# Shaping a helical minibinder against Cys-tRNA(Pro)/Cys-tRNA(Cys) deacylase

A phenylalanine stands on a strand of Cys-tRNA(Pro)/Cys-tRNA(Cys) deacylase, within a site whose loops and helices mix nonpolar, amide and charged side chains. This enzyme is the target for a 79-residue minibinder.

Target sequence: MSNKTNACRLLDKHKVPYTVHEYEWDEEHLNAKHVAQQVDLQVEQVFKTLVLRGDKTGVIMACIPAHKELHLKLLAAVSKNKKVEMVPMKEILELTGYIRGGCSPLGTKKNYPLFIDESALSLQLISISAGKRGLQIFLNPADLIKVSKATSASLTM

Starting binder: SMSSRERRRRIEARIAQIYIQRRVLLRQLAYYLALKRRYKKQGPAGAAEVRRAKRIIKALEEAQRRLKRESDRLDEELE

All structures and binding effects described here are computed, and none has been measured.

At the start, binder helix 1 forms the interface. Y19, R22 and L26 lie along target residues K15 to T19, and R23 forms a salt bridge with target D12. Farther along, L29 meets target L125 and R37 meets target D40.

Each round mutates the parent sequence, meaning the best design so far. Target residues are always labeled as such, and all others belong to the binder.

## Helix 1 beside the target's D40 loop

Round 1 introduces L33E + R37F, and computed binding goes up. L33 only grazes the target, whereas E33 rests against target L41 and hydrogen-bonds to target Q45, whose amide suits a carboxylate. Position 37 trades its contacts with target D40 for packing against target Q37. Elsewhere, K68 gains a salt bridge to target D143, while R23 loses its own. Both mutations are kept, though their shares of the gain cannot be separated here.

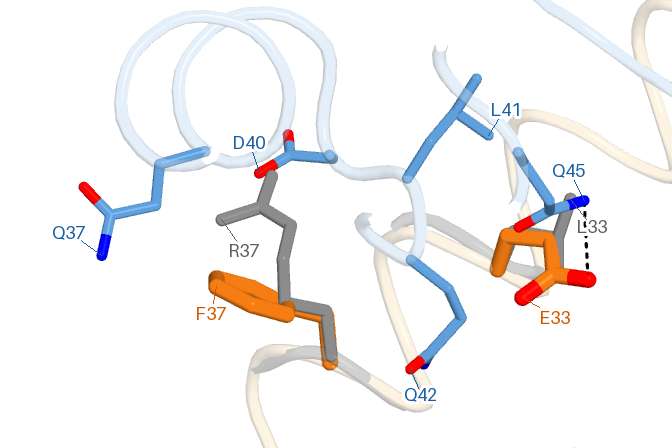
L33E + R37F near target Q37, L41 and Q45, with the old binder laid onto the new pose, old side chains gray, new ones orange and target residues blue. Each close-up shows one of several predicted models, with close polar atoms joined by dashes; the description keeps to bonds found in a majority of the models.

Round 2 makes A34V, a predicted gain. Both side chains touch target D40, but valine offers more surface and may fit more snugly. L26 and E33 also pick up target L125, and L29 reaches target Q124. V34 joins the parent sequence.

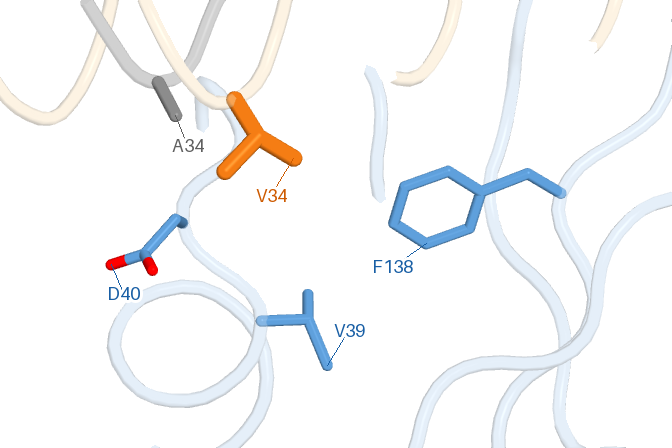
A34V beside target V39, D40 and F138.

Round 3 tries L29F + R38S, which is far inferior by the score. In the parent sequence, L29 lies against target Q124 and L125, and R38 forms a salt bridge with target D40. The variant cannot be placed reliably. Crowding by the ring and loss of the charge pair are both plausible causes.

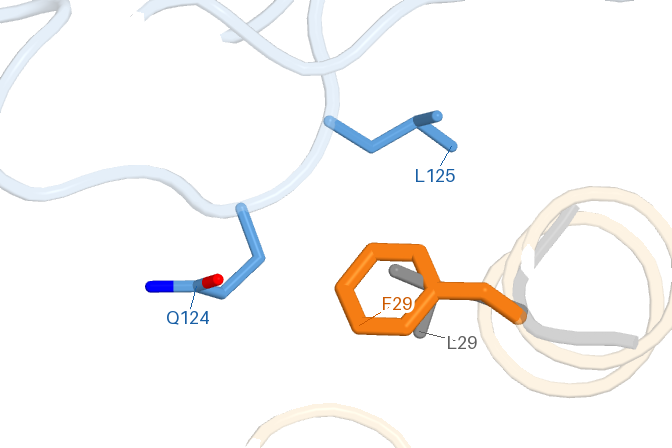
L29F beside target Q124 and L125.

In round 4, R38E + R65P gives a large predicted loss, and the model finds no dependable binding arrangement. E38 would put a negative charge next to target D40. R65 touches target Q124 from helix 2, which proline could distort because it lacks a backbone amide hydrogen. Either change might be enough.

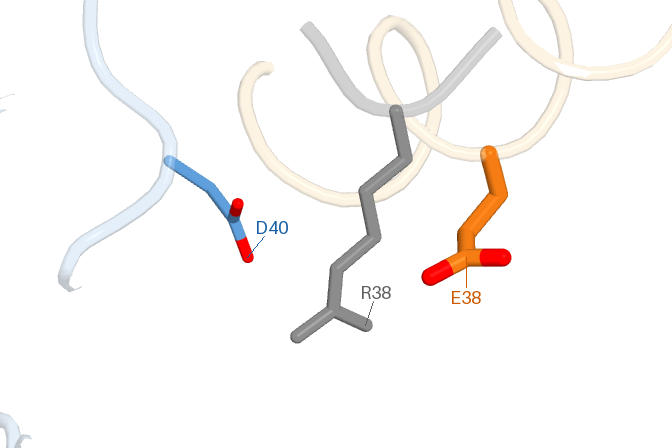
R38E near target D40, with the variant laid onto the earlier design's pose.

Round 5 applies V34A + F37R, and computed binding goes down sharply. V34 and F37 together cover target D40 and L41 in the parent sequence. With the starting residues restored, the binder's placement becomes uncertain, suggesting that E33 needs nonpolar packing nearby to hold this end of the interface.

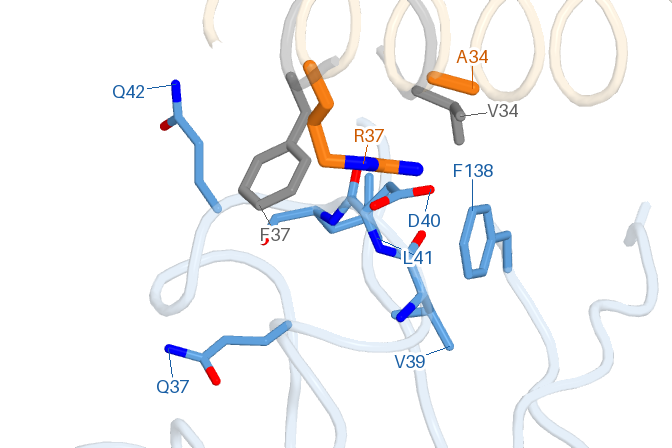
V34A + F37R near target D40, L41 and Q42, with the variant laid onto the earlier design's pose.

With Y19F + E33L in round 6, the design is much less likely to bind, by the model. Y19, which lies along target K15, V16 and P17, loses its hydroxyl, and position 33 can no longer hydrogen-bond to target Q45. No trustworthy structure emerges to show which matters more.

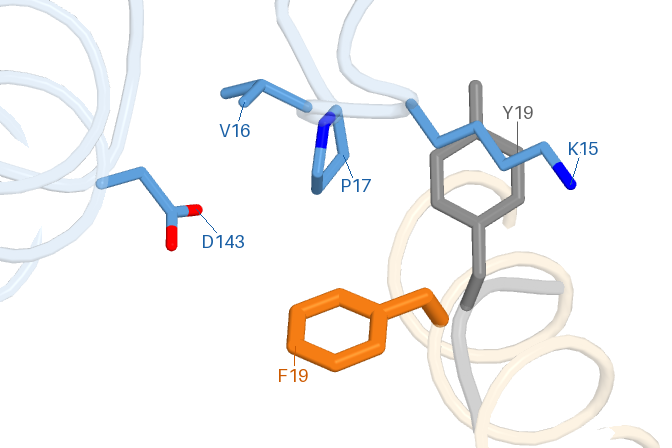
Y19F beside target K15, V16 and P17.

## Around target F138, L125 and Q124

Round 7 brings A30V + K40Q, which is superior by the score. A30 touches target F138, while the larger V30 reaches both target F138 and L125, a nonpolar pair well matched to its methyl groups. Q40 hydrogen-bonds to target Q42, which K40 hardly reaches. Either change may account for the gain, which comes despite some lost packing by L26 and L29. Both are carried forward.

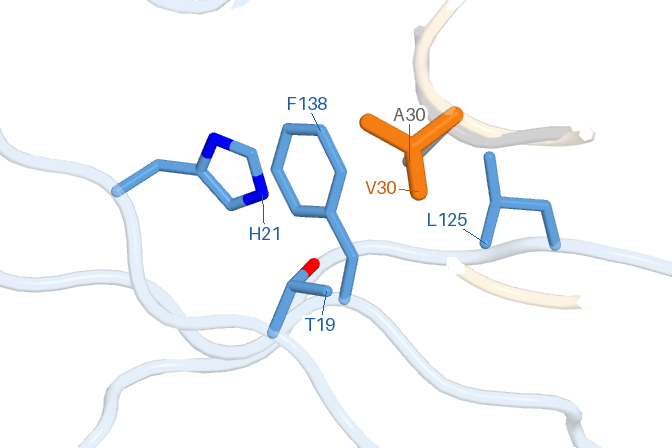
A30V among target T19, H21, L125 and F138.

Round 8 places E61T in helix 2, and computed binding rises. Glutamate and threonine both touch target Q124, so the local contact does not explain the result. The shorter, neutral side chain may let the helices settle differently: L29 regains target L125, the bond from E33 to target Q45 registers again, and D72 meets target K146. F37 loses target Q37, and K68 loses its salt bridge. T61 enters the parent sequence.

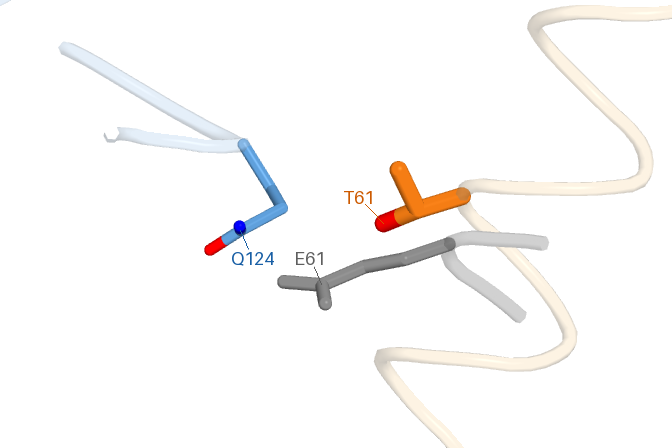
E61T beside target Q124.

Round 9 tests Y19H + L29K, and the predicted loss is large. Histidine offers a smaller, more polar ring to the target's K15 to P17 loop. Lysine brings a charge to where L29 meets the nonpolar target L125. Both could weaken packing, but the modelled complex is too uncertain to confirm this.

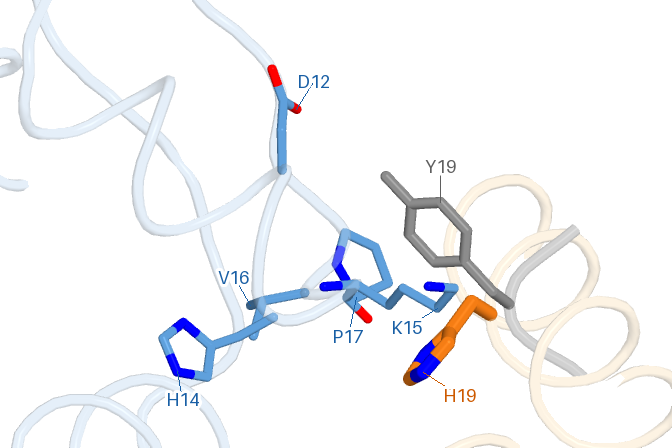
Y19H near target K15, V16 and P17, with the variant laid onto the earlier design's pose.

V30A + E33D, in round 10, proves far inferior by the score and leaves the binding geometry unresolved. Both mutations shorten a side chain while keeping its character. Alanine probably gives up target L125, and aspartate may fall short of target Q45, so reach appears to matter at one or both positions.

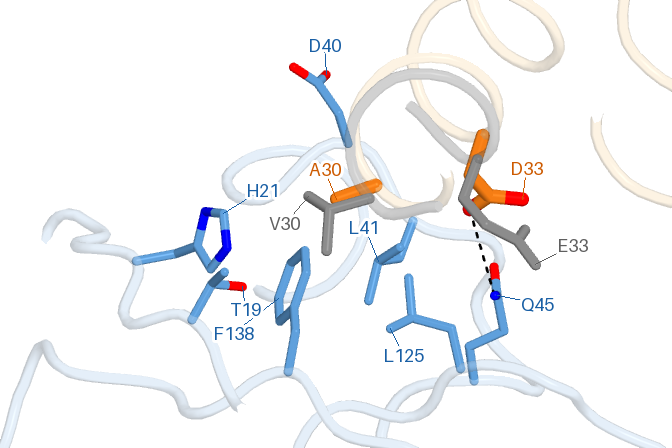
V30A + E33D near target Q45, L125 and F138.

## The flanks of the interface

Round 11 makes K68R in helix 2, and computed binding is about the same. K68 rests against target A142 and D143, whereas R68 forms a salt bridge with target D143. Trading packing for an ion pair brings no evident benefit here, and the parent sequence keeps lysine.

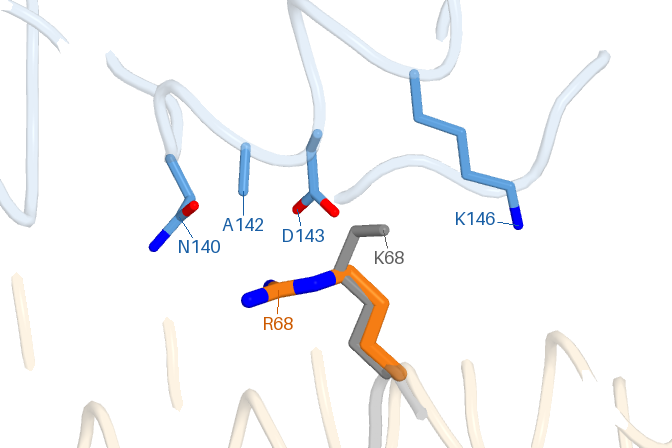
K68R beside target N140, A142, D143 and K146.

Round 12 applies Y19F + E33L to the current parent sequence, giving a large predicted loss. This time the structure can be read. F19 still lies along target K15, V16 and P17, and L33 still touches target L125. However, the hydrogen bond to target Q45 is gone, and L29 slips off target L125. A new salt bridge from K68 to target D143 evidently does not compensate.

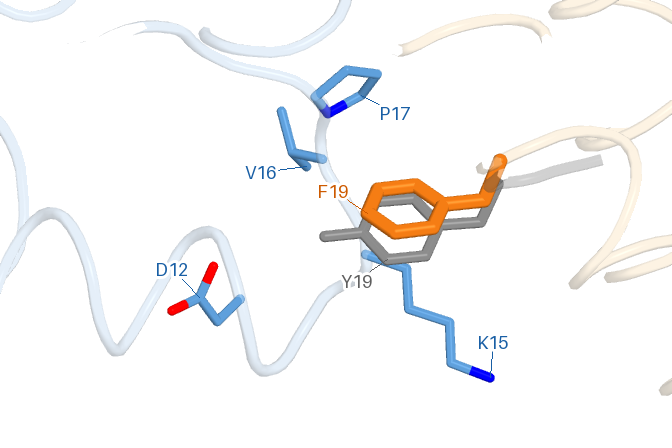
Y19F beside target D12, K15, V16 and P17.

Round 13 combines F37V + I57V and is roughly level by the score. V37 keeps target D40 and L41 but loses target Q42. In helix 2, V57 makes fuller contact with target Q124, while L29 in helix 1 loses target L125. An aromatic ring may be dispensable at position 37, although the two mutations could also offset each other. Neither is retained.

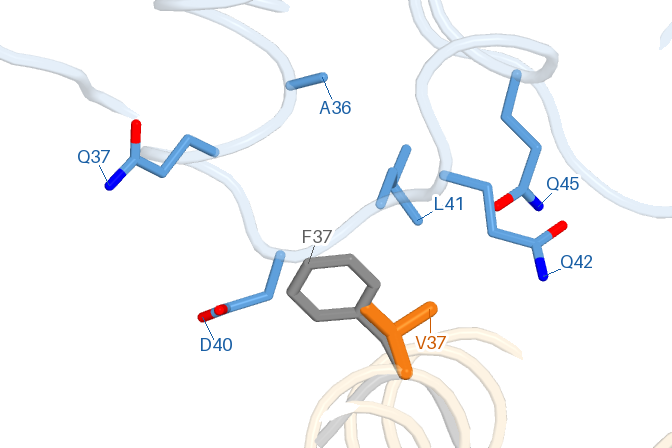
F37V beside target D40, L41 and Q42.

In round 14, R23K leaves predicted binding essentially unchanged. Either side chain leans on target P17, probably through its methylene groups, so arginine's guanidinium seems to add little over an amine. R23 stays.

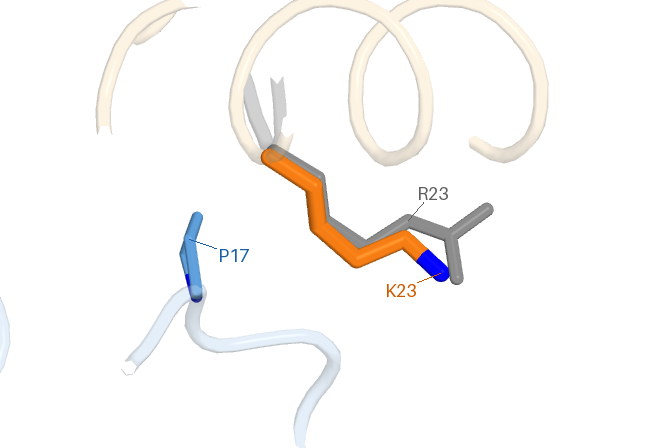
R23K beside target P17.

## Along helix 1, between target P17 and Q45

Round 15 tries L26V, and computed binding goes down. Valine preserves the contacts with target P17 and Y18, and V30 even gains target T19, so the contacts alone do not explain the loss. Valine may fill the space less fully, and its branching near the backbone is less favorable in a helix. The parent sequence keeps L26.

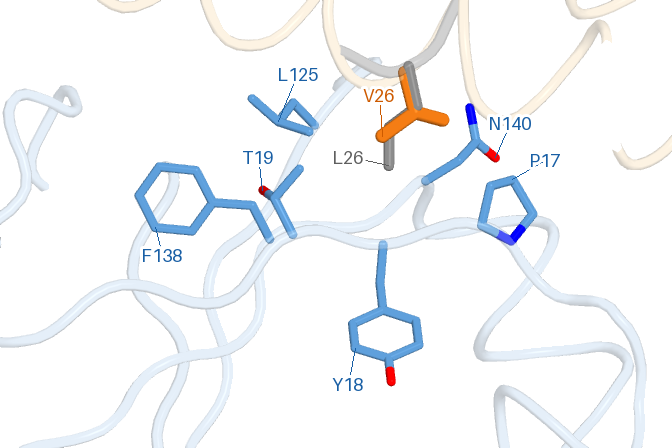
L26V near target P17, Y18, T19 and F138.

Round 16 introduces E33K + F37I, making the design far less likely to bind, by the model. Lysine reverses the charge facing target Q45 and cannot accept a hydrogen bond as glutamate does. Isoleucine reshapes the contact with target D40, L41 and Q42. The apparent tolerance of V37 in round 13 casts more suspicion on E33K, but no reliable structure supports that inference.

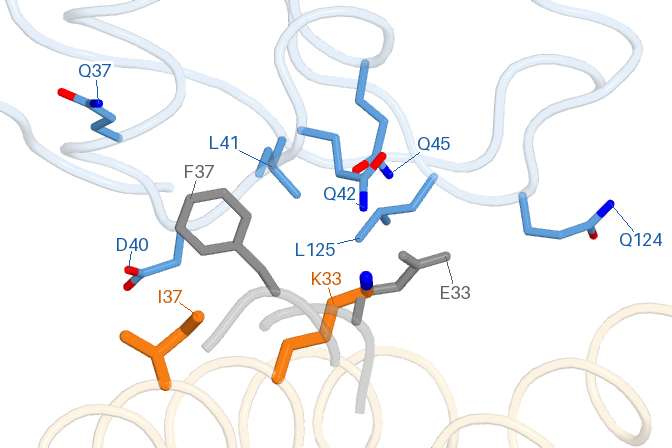
E33K + F37I near target D40, L41, Q42 and Q45.

Round 17 makes E33L alone, which is inferior by the score. Leucine keeps target L125 but forfeits the hydrogen bond to target Q45, and L29 again loses target L125. This isolates a contribution from E33. Round 12 has the same parent sequence and a larger predicted loss, which suggests that the Y19 hydroxyl also helps, although its contacts do not show how.

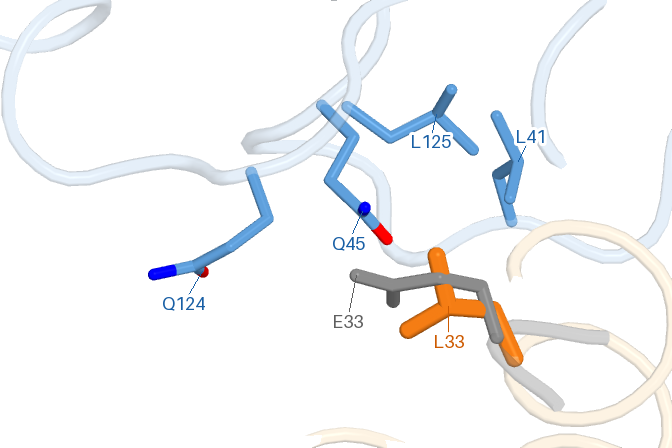
E33L among target L41, Q45, Q124 and L125.

With R22E + R23M in round 18, computed binding falls steeply. Both arginines touch target P17, and R22 also forms a salt bridge with target D143. Glutamate would turn that attraction into repulsion, and methionine removes another positive charge. The variant has no credible docked position, so this electrostatic explanation remains tentative.

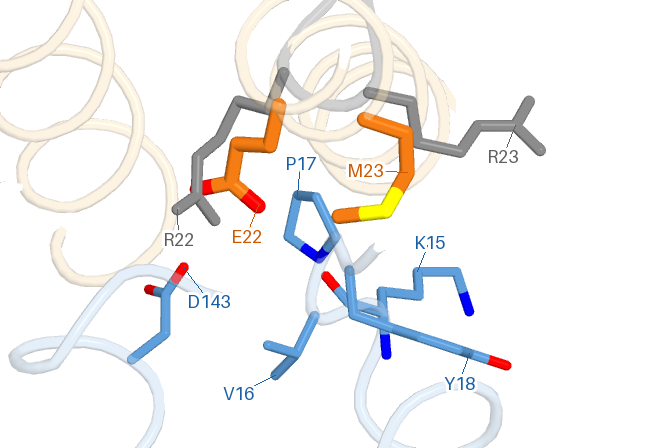
R22E + R23M near target P17 and D143, with the variant laid onto the earlier design's pose.

## The whole interface

The best design is the one from round 8, carrying A30V + L33E + A34V + R37F + K40Q + E61T. It is far superior to the start by the score, and its interface is predicted with confidence.

Final binder: SMSSRERRRRIEARIAQIYIQRRVLLRQLVYYEVLKFRYQKQGPAGAAEVRRAKRIIKALTEAQRRLKRESDRLDEELE

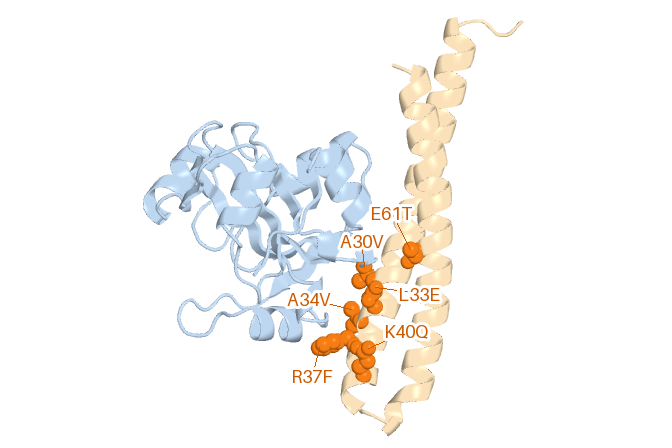
The final complex, with the target pale blue, the binder pale orange and side chains that differ from the start as orange spheres.

The predictions favor a helix with a nonpolar center: leucine at 26 against target P17 and Y18, leucine at 29 against target Q124 and L125, and valine at 30 against target L125 and F138. Toward the target's D40 loop, they favor glutamate at 33 for target Q45, valine at 34, a nonpolar residue at 37, arginine at 38 for target D40 and glutamine at 40 for target Q42. At the other end, they favor tyrosine at 19 along the target's P17 loop and arginine at 22 facing target D143. Threonine suits position 61 in helix 2, and either lysine or arginine serves at 23 and 68.

Single mutations support L26, E33, V34 and T61 directly, arguing against valine at 26, leucine at 33, alanine at 34 and glutamate at 61. The other warnings come from paired mutations and are less certain. On that evidence, the predictions disfavor acidic residues facing target D40 or D143, an aromatic or charged residue at 29, shortened side chains at 30 and 33, lysine at 33, replacement of Y19 and proline within helix 2.